Fitting a minibinder to an Actinopolymorpha CBS domain protein

This site mixes greasy helical surfaces with arginines, so a binder has to cover hydrophobic side chains while accommodating the charges beside them. The target is a CBS domain-containing protein from Actinopolymorpha, and the binder has three helices and 74 residues. All structures and binding outcomes here come from computation, not from experiments.

Target sequence: MSARVGDRIVVRTDPHGTDRRHGTVREVLGSPDSPQYRVGWDDGHESFLYPGPDTSLVPAGQDQGAVDDSESGTPIGEHDPVERIMSYPVRTVDALDSLRTAAETLAEANVGALVVMRESTPLGIISERDIVRAVAGGGDPDEVWSADVIGVDTVWAAPTDPILHVAGLMRHASIRHVPLRAQGEVVGIVSARDILAVLYERC

Starting binder: SIEEELTEEEKEYIEEAIEGNIDYVGPALYIMENIKDPKKKKKLMKELLEEVDSDLELEAKVFAKIKEKLKKRR

In silico complex, binder last:
Amino acid sequence: MSARVGDRIVVRTDPHGTDRRHGTVREVLGSPDSPQYRVGWDDGHESFLYPGPDTSLVPAGQDQGAVDDSESGTPIGEHDPVERIMSYPVRTVDALDSLRTAAETLAEANVGALVVMRESTPLGIISERDIVRAVAGGGDPDEVWSADVIGVDTVWAAPTDPILHVAGLMRHASIRHVPLRAQGEVVGIVSARDILAVLYERC
Amino acid sequence: SIEEELTEEEKEYIEEAIEGNIDYVGPALYIMENIKDPKKKKKLMKELLEEVDSDLELEAKVFAKIKEKLKKRR
């Protein structure tokens, strides 16, 4: 089953329950046999989606989507700019916010990673895995700061970098997320899972 | 404690997370570079994606249990 620009998408966001995230297809990035989308979520966030078992489509119907070029685009590939699959806008926590605050912010925002800020300076990112690691290691979530769990050197990429280049960064640094920076600002984050989906489509 | 509420798979996930050695992209690049048969390449990449999604689902379950404990402790 495939979607068009303007169709509605619903994704289950809670592994145990009934929470849903609702969005609208902004762009079709895959092929008919391996559909991939850019989705504008109702909460204002936009991200790449490779549909899974928890994804449902609701057609927009016979609307004014008779756009001649909506289905003629080239499928996304590993040489395209990584911004095509980034999540944005980024969500942030302060360097001195606790892990508890970071965990709550991740859950509320439906994002896989946050940018850790010191004043106006981005220091790095914190993910669900980072929180799991810190708490499992015995850290007190109220006493450990967000800055204490980010890596020593954050790996950055430009939004114009090819997807394959960012894949190389992830491989070399053994990381699953890369924040994208332009003109001193973090403009988005890309995940390893999304890169793998692009590579799969390229096969 | 959190450990008492975890399944065996969730405990294994935590041990791997502490080690910090999960590499999804390396195997994907290896398959793309080294498997010549298009059908086999596609099959192996799909299997890798399914494995990644299984691992991410487990991660989400562990994170949800941590989040629930954080609410109870205040």

Each round modifies the best design so far and is compared with it. Substitutions are always in the binder, and residues numbered above 74 always belong to the target.

Does D23N improve binding to the target? Prediction: Yes, an improvement. Asp23, in the loop before the binder's second helix, has no steady contact. Asn23 rests against the target's Ser174 and hydrogen bonds to it and to the backbone of Arg171, while the binder's Glu33 gains a salt bridge with Arg171. The likely reason is that an amide can donate hydrogen bonds and a carboxylate cannot. D23N is carried forward.

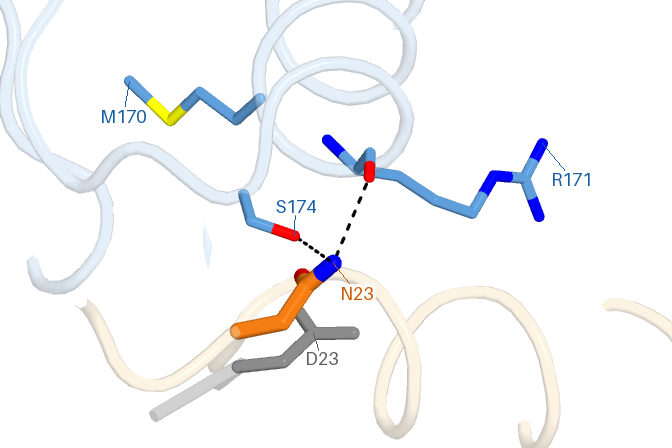
D23N beside Met170, Arg171 and Ser174, with the old side chain gray, the new one orange and the target's residues blue. These views use one predicted model apiece and draw its polar contacts as dashes; only those that persist from model to model count as bonds in the text.

How does Y24F alter the interaction? Prediction: It leaves it about the same. Tyr24, in the second helix, lies against the target's Arg176 and hydrogen bonds to it. Phenylalanine keeps the packing but loses that bond, and the binder's Glu59 loses its salt bridge to the same arginine. The ring seems to matter more than the hydroxyl. Tyr24 stays.

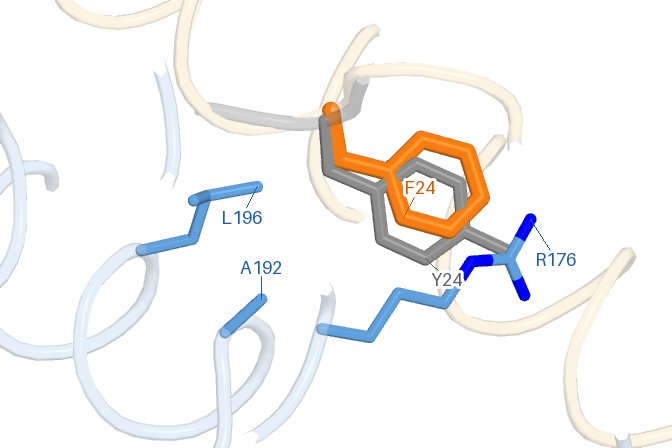
Y24F with the target's Arg176, Ala192 and Leu196.

Should K46N be avoided? Prediction: Yes, binding drops. Lys46, in the third helix, leans on the target's Tyr200, which asparagine only grazes. The shorter side chain probably covers too little of the ring, and new packing by the binder's Ile22, Met32 and Leu49 does not compensate. Lys46 stays.

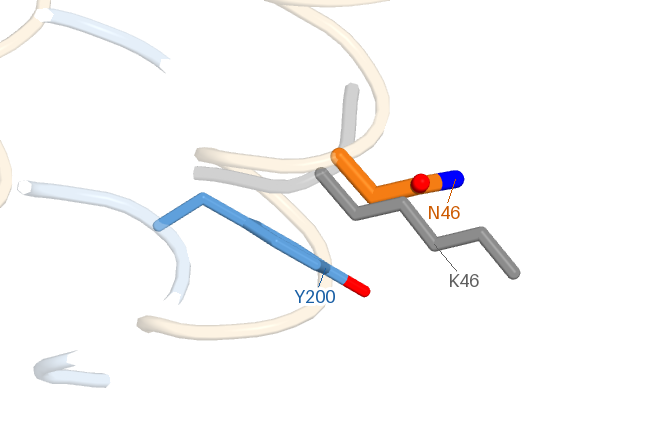
K46N next to the target's Tyr200.

Does D53N raise, lower or preserve binding? Prediction: It lowers it. Asp53, in the third helix, forms a salt bridge with the target's Arg193, whereas neutral asparagine offers only a hydrogen bond. The binder's Asn23 also trades its bond to Ser174 for one to the Met170 backbone. The lost charge pairing is the likeliest cost, and Asp53 is retained.

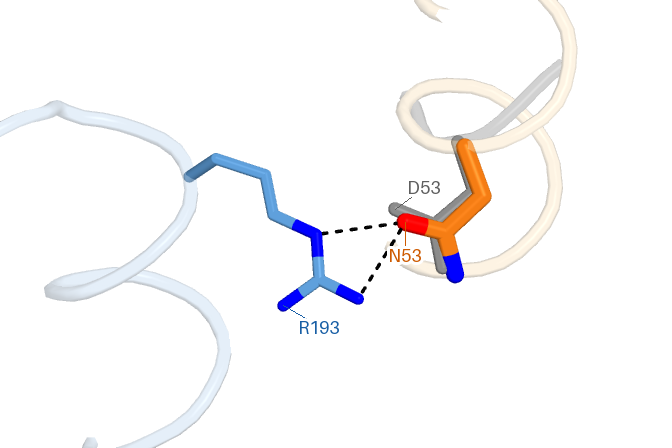
D53N facing the target's Arg193.

How would F63L, K67H and L70H together change the interaction? Prediction: They would weaken it greatly. All three lie in the third helix. Phe63 nestles among the target's Ala103, Leu106, Glu128, Ile131 and Val132, Lys67 touches Ala107, and Leu70 meets Arg100 and Pro141. The variant cannot be placed reliably on the target. A smaller anchor and polar histidines may spoil this largely hydrophobic stretch, but their effects cannot be separated. None is kept.

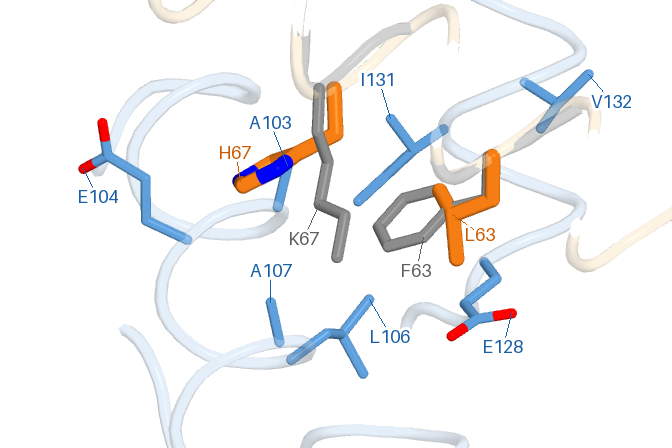
F63L and K67H laid onto the earlier design's pose, near the target's Ala103, Leu106, Ala107, Glu128, Ile131 and Val132.

Is K41W an improvement? Prediction: No, a large regression. Lys41, early in the third helix, touches the target's terminal Cys203. With tryptophan there, no dependable binding arrangement emerges. A rigid double ring may not fit where a flexible lysine does, though that one contact hardly explains so large a loss. Lys41 stays.

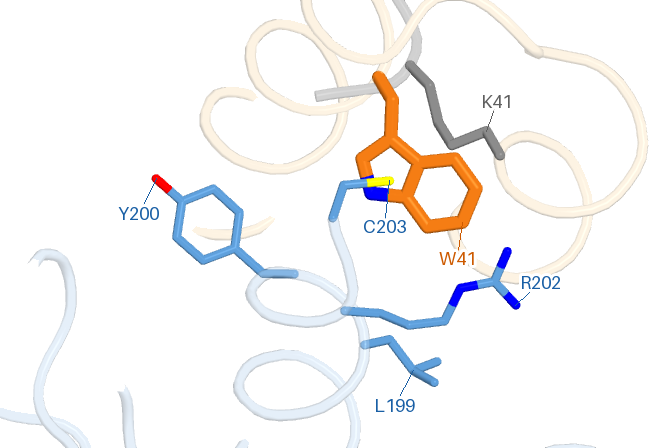
K41W near the target's Leu199, Tyr200, Arg202 and Cys203.

How do N21D, N23D and V25G alter the interaction? Prediction: It is greatly diminished. The binder's loop residue Asn21 hydrogen bonds to Arg133 and the Ser174 backbone, Asn23 bonds to Arg171 and Ser174, and Val25, in the second helix, contacts Ala167, Met170, Ala192 and Leu196. The variant has no trustworthy placement. The aspartates remove hydrogen bond donors, and glycine removes packing and may loosen the helix. Only position 23 has been compared alone, and there the predictions favor asparagine. The set is discarded.

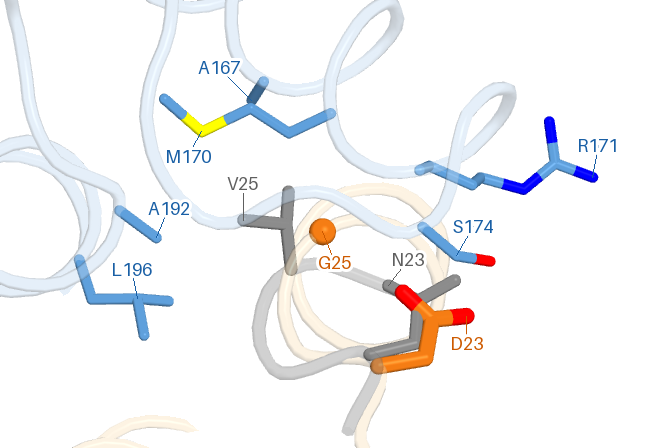
V25G and N23D with the target's Ala167, Met170, Arg171, Ser174, Ala192 and Leu196.

Should the combination of E57K, L70I and K71R be avoided? Prediction: No, it boosts binding. In the third helix, Glu57 has no steady partner, and Lys57 just brushes the target's Asp54. Ile70 keeps leucine's packing on Arg100 and Pro141 and its backbone hydrogen bond to Arg100. Arg71, like the lysine before it, scarcely reaches Arg100. Elsewhere, the binder's Ile22 settles against Arg129 and its Arg73 against Pro141. These small shifts do not reveal which substitution helps, and all three are carried forward.

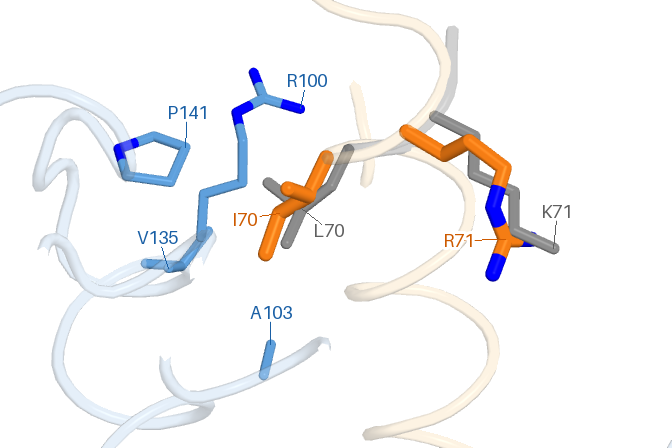
L70I and K71R near the target's Arg100, Ala103, Val135 and Pro141.

Do N21M, L49M and R73A raise, lower or preserve binding? Prediction: They lower it. In the loop, Met21 gives up asparagine's hydrogen bonds to Arg133 and Ser174 and only skims Arg129. In the third helix, Met49 still meets the target's Tyr50 and Tyr200 but exchanges Arg193 for Leu196, while Ala73 loses arginine's salt bridge to Asp140 and its packing on Pro141. The binder's Tyr13, Asn23 and Glu59 also lose hydrogen bonds. The combined loss of polar pairings plausibly explains the decline, and the set is dropped.

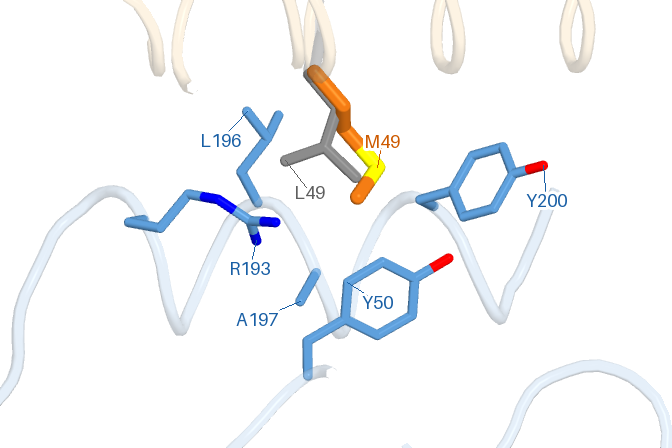
L49M among the target's Tyr50, Arg193, Leu196, Ala197 and Tyr200.

How would K46Y, D53H and I66V change the interaction? Prediction: They would weaken it severely. Along the third helix, Tyr46 still lies on Tyr200, and Val66 touches Val132 as well as isoleucine's partner Val135. His53, however, loses the Arg193 salt bridge and finds no steady replacement. The binder's Asn23 and Tyr24 also lose contacts. The missing charge is a suspect, given D53N, but cannot be assigned the whole loss. None is kept.

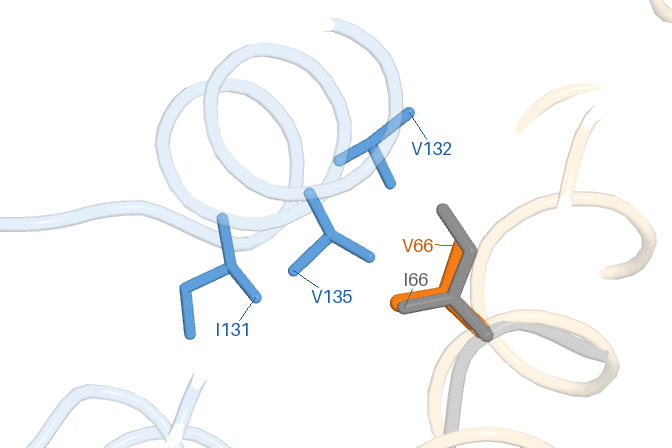
I66V beside the target's Ile131, Val132 and Val135.

Does V25M represent an improvement? Prediction: Yes, binding improves. In the second helix, methionine keeps valine's contacts with the target's Ala167, Met170, Ala192 and Leu196 and also reaches Arg171 and Ile195. Packing on Leu196 shifts too, with the binder's Met45 and Leu49 joining and Ala28 leaving. A longer, flexible hydrophobic side chain apparently fills this pocket more completely. V25M is carried forward.

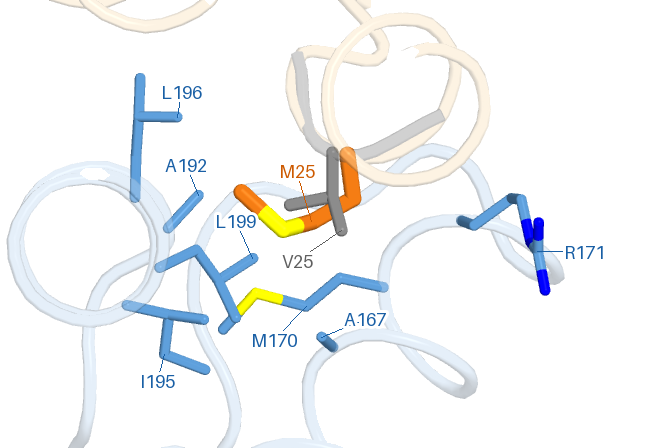
V25M among the target's Ala167, Met170, Arg171, Ala192, Ile195, Leu196 and Leu199.

How does V52Y alter the interaction? Prediction: It is diminished. Val52, in the third helix, sits against the target's Arg193 and Leu196. Tyrosine adds Arg176 and Ala192, but the binder's Tyr13 and Ile22 lose their hold on Arg129, and Asn23 no longer packs against Arg171. The bulky ring may nudge the binder out of position, so that local gains cost contacts elsewhere. Val52 stays.

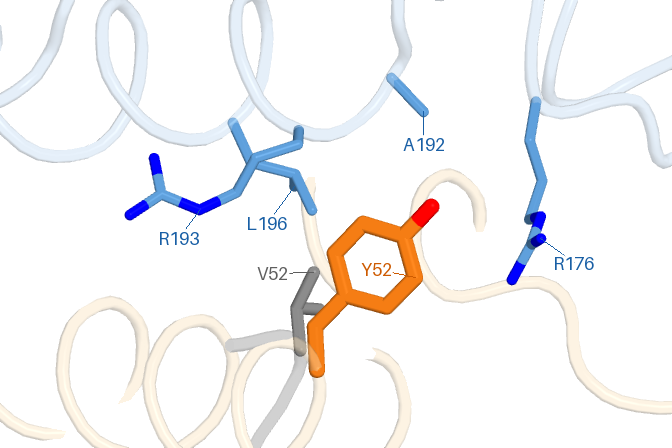
V52Y with the target's Arg176, Ala192, Arg193 and Leu196.

Should I18K be avoided? Prediction: Not necessarily; it is roughly neutral. Ile18, in the first helix, touches the target's Ala136 and Gly137. Lysine keeps only Ala136, and the binder's Tyr24 slips off Ala192. Lysine's hydrocarbon stem probably suffices for this shallow contact. With no clear gain, Ile18 stays.

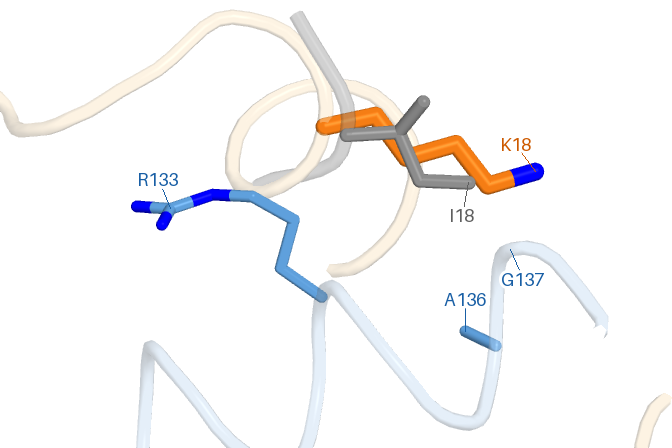
I18K near the target's Arg133, Ala136 and Gly137.

Does K46Q raise, lower or preserve binding? Prediction: It preserves it. Glutamine rests on the target's Tyr200 as lysine does. Since the shorter asparagine fares worse, reach appears to matter more than charge at this third-helix position. Lys46 is retained.

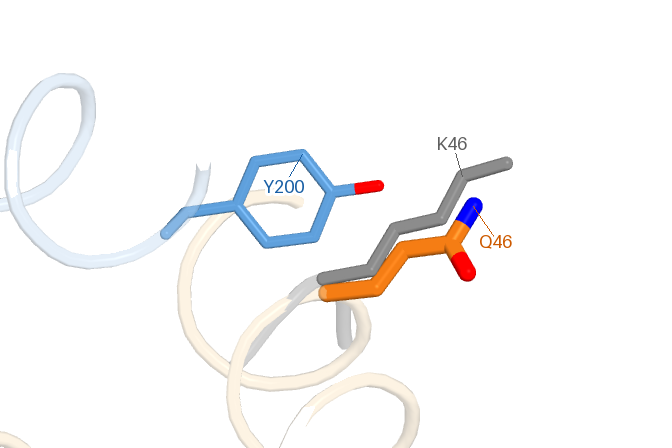
K46Q next to the target's Tyr200.

How would A17V, N21E and F63L change the interaction? Prediction: They would weaken it. In the first helix, Val17 still touches Arg129, and its backbone hydrogen bond moves there from Arg133. In the loop, Glu21 loses asparagine's contacts with Arg133 and Ser174, despite a charge that might suit arginine. In the third helix, Leu63 keeps Glu128 and Ile131 but no longer reaches Ala103, Leu106 or Val132. The looser loop and underfilled pocket could both contribute. None is kept.

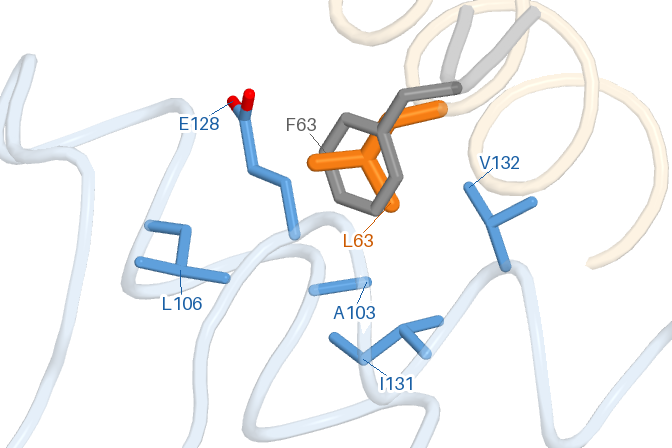
F63L among the target's Ala103, Leu106, Glu128, Ile131 and Val132.

The best design overall carries D23N, V25M, E57K, L70I and K71R. It is predicted to bind far better than the starting design, with a confidently modelled interface.

Final binder: SIEEELTEEEKEYIEEAIEGNINYMGPALYIMENIKDPKKKKKLMKELLEEVDSDLKLEAKVFAKIKEKIRKRR

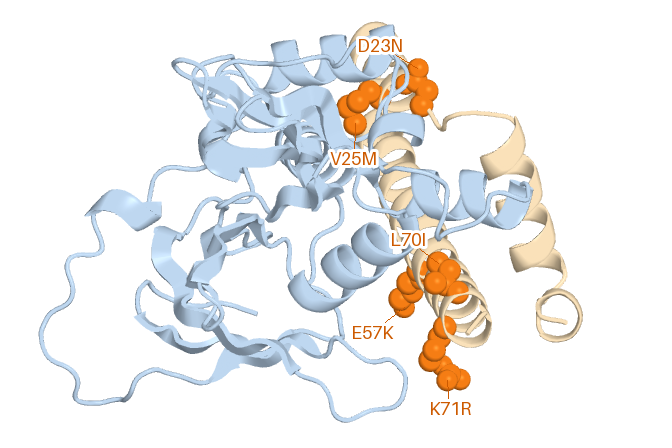
The final complex, with the target pale blue, the binder pale orange and the side chains that differ from the start as orange spheres.

What does this target want from a binder? The predictions favor hydrophobic side chains on two patches. Met25 fills the pocket around the target's Met170 and Ile195, while the binder's Met45, Leu48, Leu49 and compact Val52 cover Leu196 nearby. Phe63 and Ile66 occupy the patch around the target's Val132, although phenylalanine's advantage is inferred only from combined substitutions.

Around these patches, the predictions favor an amide at binder position 23, a negative charge at 53 for Arg193, an aromatic ring at 24 for Arg176, and enough length at 46 to reach Tyr200. Asn21 and Arg73 also make polar pairings that look worth keeping, though neither is tested alone. Position 18 tolerates lysine. The predictions argue against tryptophan at 41, tyrosine at 52, asparagine at 46 and removing the charge at 53.